Side-chain substitutions in an antibody Fv modelled against CsdE

The starting design was an antibody Fv with no settled position on its target, the cysteine desulfurase sulfur acceptor subunit CsdE from Erwiniaceae. None of its residues could therefore be assigned a dependable contact. All structures and all changes in binding described here came from computation, not from measurement.

Target sequence: MCSSLLAPHPFGEQITVASLTERFSHFHQWEDRYRQLIQLSRQLPALPEALKTADIELSGCENRVWLGSQLREDGALHFYGDSEGRIVRGLLAVLLTAVEGRMPDQLLADDPLTLFDTLGLRAQLSASRSSGLQALADAVRQAARQALTAS

Starting design: VH: QVQLVQSGAEVKKPGSSVKVSCKASGGTSSNSPISWVRQAPGQGLEYLGWIFISSGIPKYNEKFKGRVTITADKSTSTAYMELSSLRSEDTAVYYCARKVAKSRQSPKVKSYWGQGTMVTVSS VL: DVVMTQSPLSLPVTLGQPASISCRSSQSVVPTPLGNYLYWFQQRPGQSPRRLIYKISNRDSGVPDRFSGSGSGTDFTLKISRVEAEDVGVYYCMQLLALPRTFGQGTKLEIK

Residues are numbered sequentially along each chain, not by an antibody convention, and those of the Fv are marked heavy or light.

The first design combined heavy Lys99Leu/Pro107Asp in CDR-H3 with light Arg101Trp in CDR-L3. Predicted binding was reduced relative to the start. Exchanging two basic side chains for hydrophobic ones and adding an acid left the Fv without a reliable placement, so no contact could explain the loss.

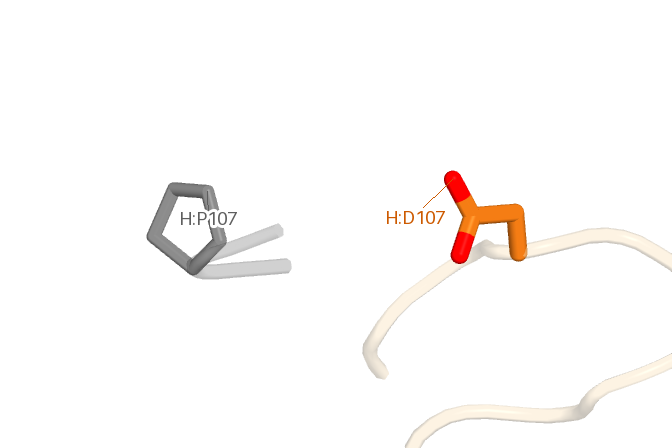
Heavy Pro107Asp, with the old side chain gray and the new one orange; target residues, blue in the close-ups, are here too distant to be drawn. Each close-up shows one of several predicted models, with close polar atoms joined by dashes; some don't hold up in repeat predictions, and the text doesn't count them.

The second design made heavy Lys59Asn in CDR-H2 and light Tyr54Phe/Arg101Tyr in the framework and CDR-L3, removing two positive charges. It was inferior to the start by the score. Its position remained uncertain, and the effects of the three substitutions could not be separated.

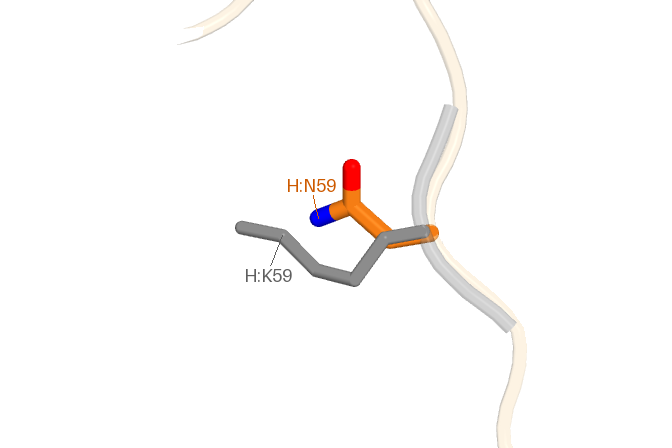
Heavy Lys59Asn, with no target residue near enough to be shown.

Light Lys55Thr alone replaced a long, basic CDR-L2 side chain with a short polar one. Predicted binding was essentially unchanged. No definite binding mode emerged, and the lysine was retained.

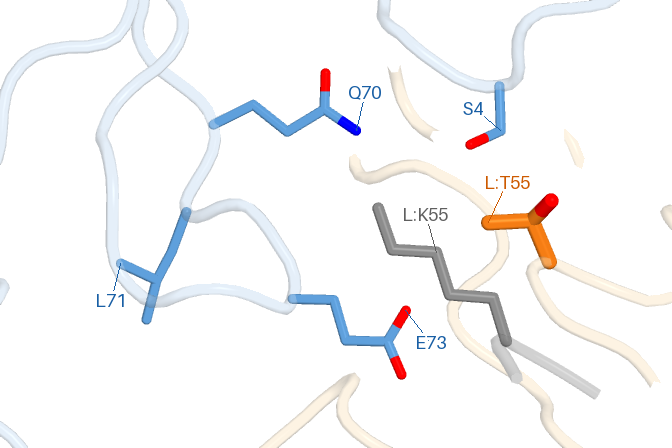
Light Lys55Thr with target Ser4, Gln70, Leu71 and Glu73.

Heavy Val109Arg in CDR-H3 was paired with light Leu96Gln in CDR-L3. The modelled interaction became weaker than that of the start, again without a clear placement. Both substitutions made a hydrophobic position polar, which may have disturbed the packing of the loops.

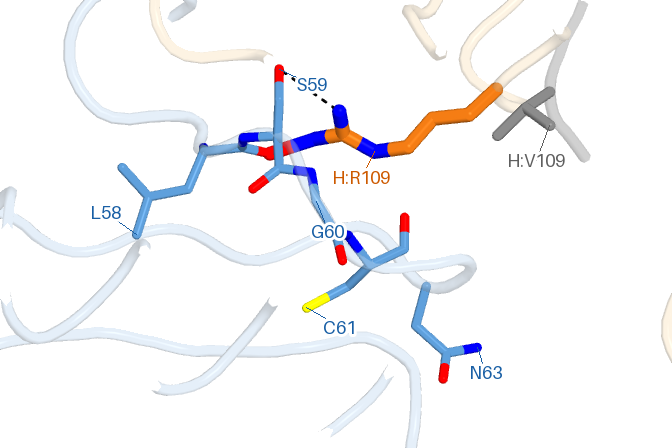
Heavy Val109Arg with target Leu58, Ser59, Gly60, Cys61 and Asn63.

The fifth design joined heavy Lys99Leu/Ala101Ser in CDR-H3 to light Leu34Ile in CDR-L1. The result was a predicted loss against the start. The changes removed a charge, added a hydroxyl and moved a side-chain branch, but the complex was too uncertain to show which mattered.

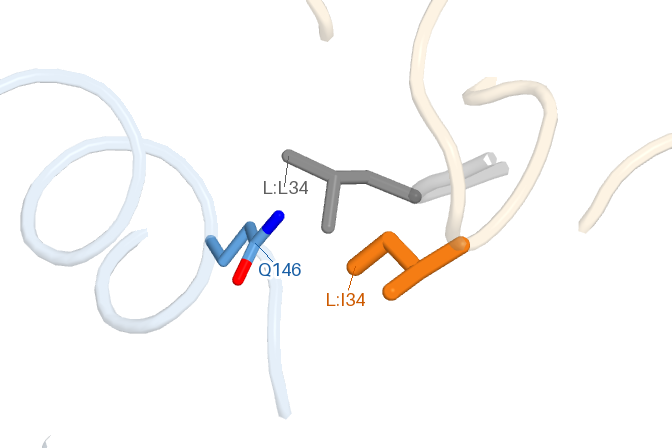
Light Leu34Ile with target Gln146.

Heavy Arg104Glu reversed a charge in CDR-H3, while light Tyr54Gly removed an aromatic ring from the framework. Their joint predicted effect was negative. The interface stayed undefined, although glycine in place of a large residue could plausibly have deprived the nearby loops of support.

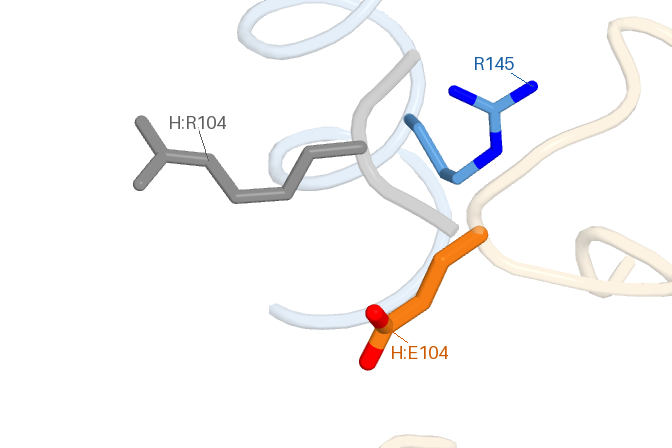
Heavy Arg104Glu with target Arg145.

Heavy Lys99Leu/Gln105Arg in effect moved a positive charge along CDR-H3. Predicted binding fell below that of the start, and the Fv found no settled site. Heavy Lys99Leu had now appeared in three inferior designs, which cast suspicion on it without isolating it.

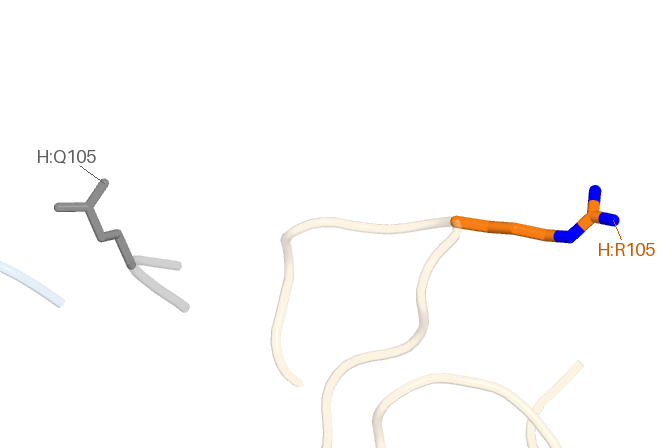
Heavy Gln105Arg, with no target residue within drawing range.

Light Asn58Tyr put an aromatic ring in place of a small amide in CDR-L2. The predicted effect was about neutral. The larger side chain did not resolve the placement and was not carried forward.

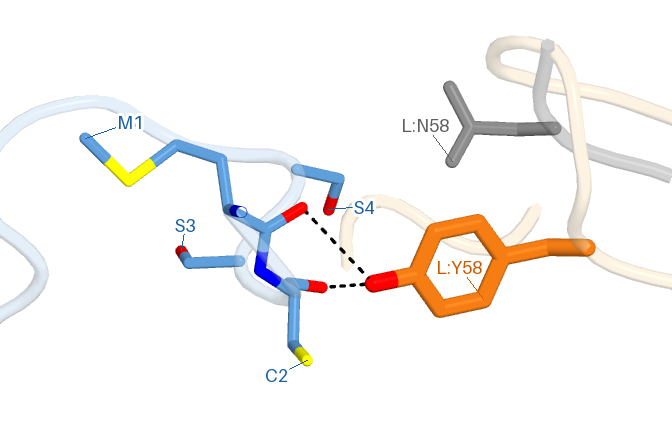
Light Asn58Tyr with target Met1, Cys2, Ser3 and Ser4.

The ninth design combined heavy Arg104Lys/Pro107Asp with light Arg101Trp. It gave a predicted loss and no trustworthy contacts, leaving the start as the best design so far. All three designs with an aromatic residue at light position 101 had been inferior, though each carried other substitutions too.

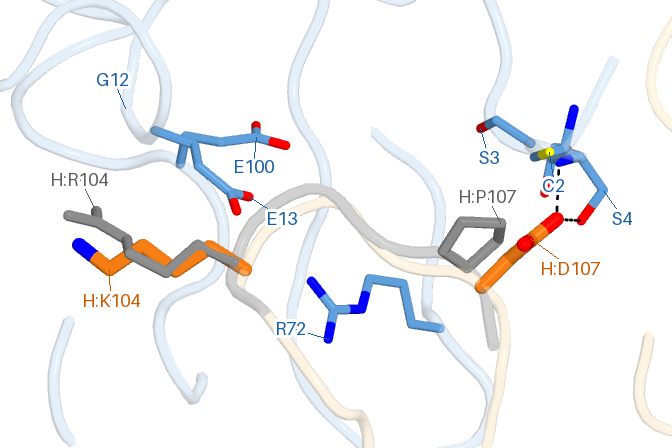
Heavy Arg104Lys/Pro107Asp with target Cys2, Ser3, Ser4, Gly12, Glu13, Arg72 and Glu100.

The tenth design paired heavy Pro107Asp with light Leu34Ile, neither original residue having a known partner. Predicted binding was improved, and this became the best design so far. The Fv now took up a defined position. Heavy Asp107 formed hydrogen bonds to the side chain and backbone of target Ser4 and lay against Ser4 and Leu5, while light Ile34 rested on target Leu6.

A carboxylate can accept hydrogen bonds from hydroxyl and backbone amide groups, as a proline ring cannot, so the aspartate probably helped to secure the target's N-terminal segment. Neither substitution was tested alone, however. Both had also occurred in inferior designs, so they may have needed each other, or their earlier companions may have masked a benefit.

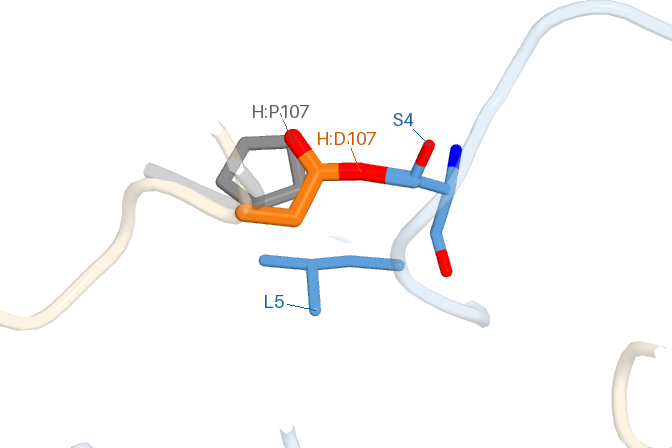
Heavy Pro107Asp with target Ser4 and Leu5.

On this background, heavy Gln105Tyr changed a CDR-H3 residue that had hydrogen-bonded to the backbone of target His9, Pro10 and Phe11 and leaned on Glu13. The modelled interaction became stronger, and the substitution was kept. The tyrosine made a hydrogen bond to the backbone of target Gly12 and lay against Gly12, Glu13 and Glu100. Nearby, heavy Arg104 gained contact with target Gly101 and Arg102, whereas heavy Ser103 lost its hydrogen bond to target Glu13 and heavy Asp107 its packing against target Ser4. The broad, rigid ring seemingly bridged two target loops well enough to outweigh the contacts given up.

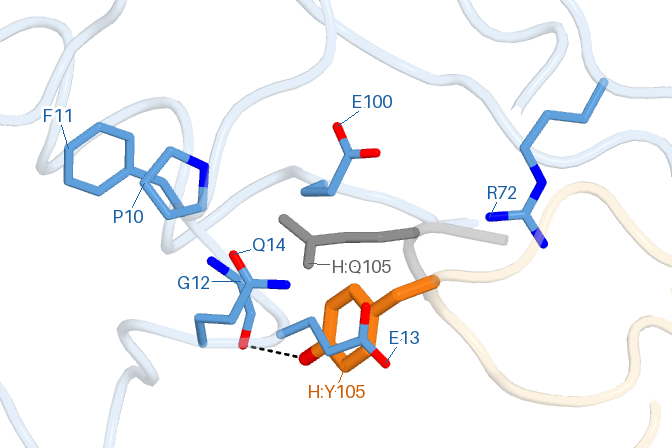
Heavy Gln105Tyr with target Pro10, Phe11, Gly12, Glu13, Gln14, Arg72 and Glu100.

The twelfth design added heavy Pro58Ala in CDR-H2 and light Pro31Glu/Pro100Arg in CDR-L1 and CDR-L3. Heavy Pro58 had only grazed target Leu148, and neither light proline had made a consistent contact. The predicted gain was large, and all three substitutions passed into the best design so far. Heavy Ala58 had no regular partner, light Glu31 brushed target Gln70, and light Arg100 just reached target Ala150 and Ser151. Elsewhere, heavy Asp107 settled against target Ser3, light Lys55 against target Glu73 and light Ala98 against target Ala150, while heavy Lys99 lost its contact with that glutamate.

The faint contacts of the new side chains did not account for so large a gain. Proline restricts the backbone, and removing three may have let the loops fit the target more closely, but no single substitution could be credited.

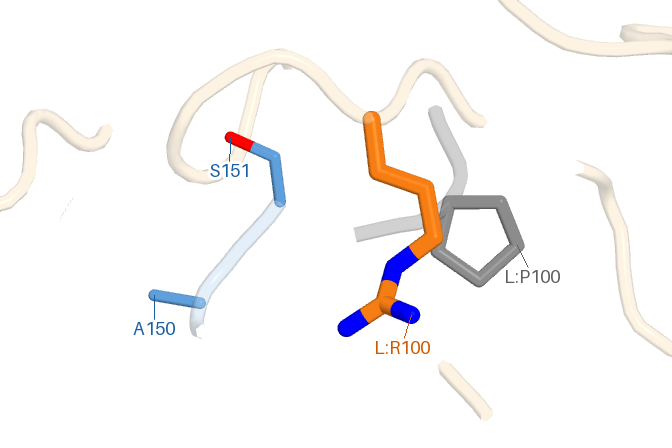
Light Pro100Arg with target Ala150 and Ser151.

Heavy Ser55Arg replaced a CDR-H2 serine that had sat against target Asp105 and hydrogen-bonded to it. Predicted binding was greatly reduced, and the serine stayed. The variant could no longer be placed reliably. Although arginine complements aspartate in charge, it was probably too long for a space suited to a small hydroxyl group.

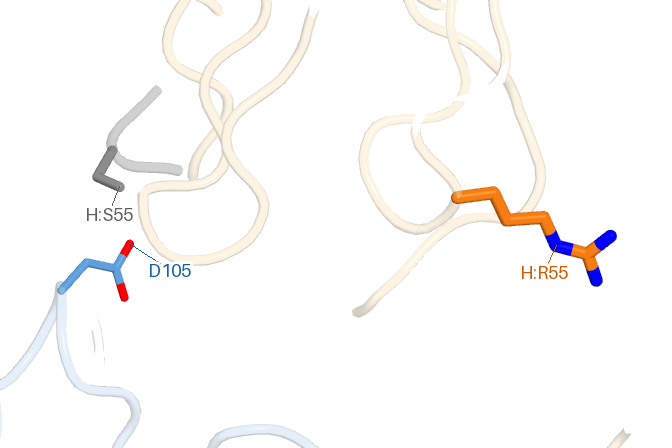
Heavy Ser55Arg with target Asp105.

Heavy Ala101Glu altered a CDR-H3 residue in marginal contact with target Arg72 and Asp74. The predicted effect was strongly negative, and the substitution was dropped. Here too the defined binding mode disappeared. Glutamate might have paired with target Arg72, but crowding or repulsion from Asp74 more likely prevailed.

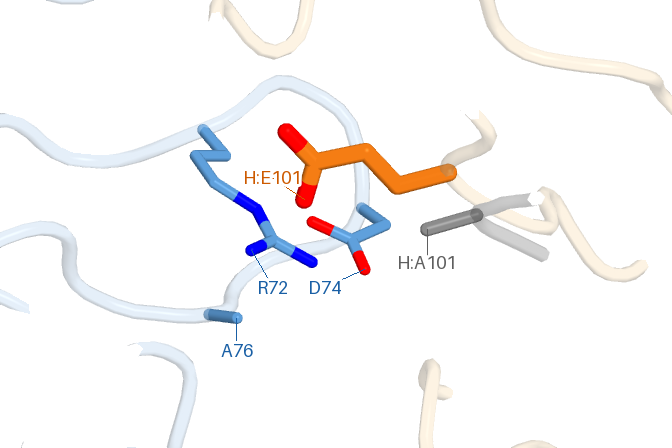
Heavy Ala101Glu with target Arg72, Asp74 and Ala76.

The fifteenth design combined heavy Ser103Tyr/Asp107Ala in CDR-H3 with light Tyr37Arg in CDR-L1. Heavy Ser103 had lightly touched target Glu13 and Arg72, and heavy Asp107 had hydrogen-bonded to target Ser3 and Ser4 while contacting Leu5. Light Tyr37 had bonded to the backbone of target Leu71 and rested on Glu73. The design was far inferior by the score and was not kept.

Heavy Tyr103 found no lasting partner, and heavy Ala107 merely touched target Ser4. Light Arg37 preserved the bond to target Leu71 but not the contact with Glu73. Heavy Arg104 also lost its packing on target Gly101 and Arg102, and heavy Tyr105 its bond to target Gly12. Removing the aspartate's hydrogen bonds plausibly loosened CDR-H3, although the other two substitutions may have contributed as much.

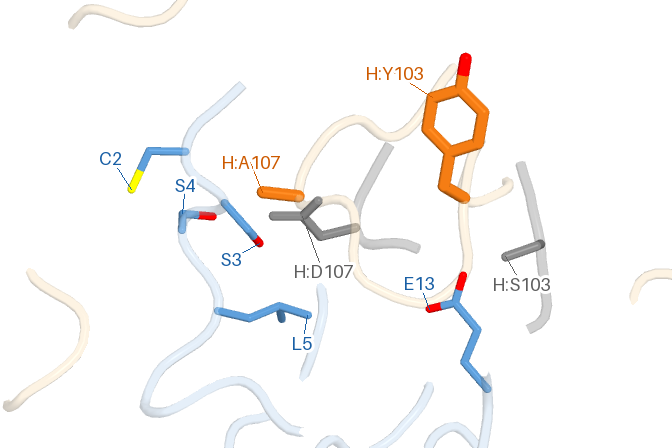
Heavy Ser103Tyr/Asp107Ala with target Cys2, Ser3, Ser4, Leu5 and Glu13.

The best design overall was the twelfth, carrying heavy Pro58Ala/Gln105Tyr/Pro107Asp and light Pro31Glu/Leu34Ile/Pro100Arg. Its predicted binding was greatly improved over the start, and its interface was modelled with confidence.

Final design: VH: QVQLVQSGAEVKKPGSSVKVSCKASGGTSSNSPISWVRQAPGQGLEYLGWIFISSGIAKYNEKFKGRVTITADKSTSTAYMELSSLRSEDTAVYYCARKVAKSRYSDKVKSYWGQGTMVTVSS VL: DVVMTQSPLSLPVTLGQPASISCRSSQSVVETPIGNYLYWFQQRPGQSPRRLIYKISNRDSGVPDRFSGSGSGTDFTLKISRVEAEDVGVYYCMQLLALRRTFGQGTKLEIK

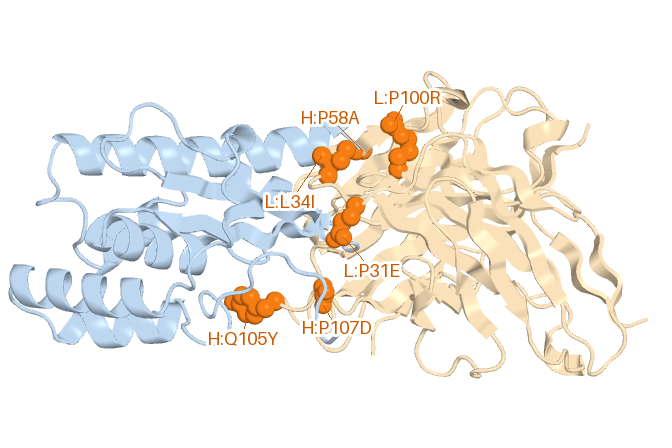
The whole final complex, with the target pale blue, the Fv pale orange and the side chains that differ from the start as orange spheres.

In this model, CDR-H3 linked the target's N-terminal segment to the regions around target Gly12, Arg72 and Glu100. The predictions favored a short hydrogen-bond acceptor, aspartate, at heavy 107 opposite target Ser3 and Ser4, and tyrosine at heavy 105, the only gain traced to a single substitution. Target Glu73 was met by light Tyr37, Tyr39 and Lys55, target Asp74 by heavy Ser32 and Lys99, and both acids by heavy Val109. Nonpolar side chains covered the region near the target's C-terminus. Heavy Phe52 lay on target Met103, Pro104, Asp105 and Leu148, heavy Trp50 and light Ala98 and Leu99 met target Ser151, and light Ile34 now rested on target Gln146 and Ala150.

The predictions also favored small residues beside the target's aspartates, serine at heavy 55 and alanine at heavy 101, together with the joint replacement of the prolines at heavy 58 and light 31 and 100. They weighed most clearly against long, charged side chains at those two small positions, even with an opposite charge nearby. Less certainly, because these substitutions came only in combinations, they disfavored leucine at heavy 99, an aromatic residue at light 101, and giving up heavy Asp107 or light Tyr37.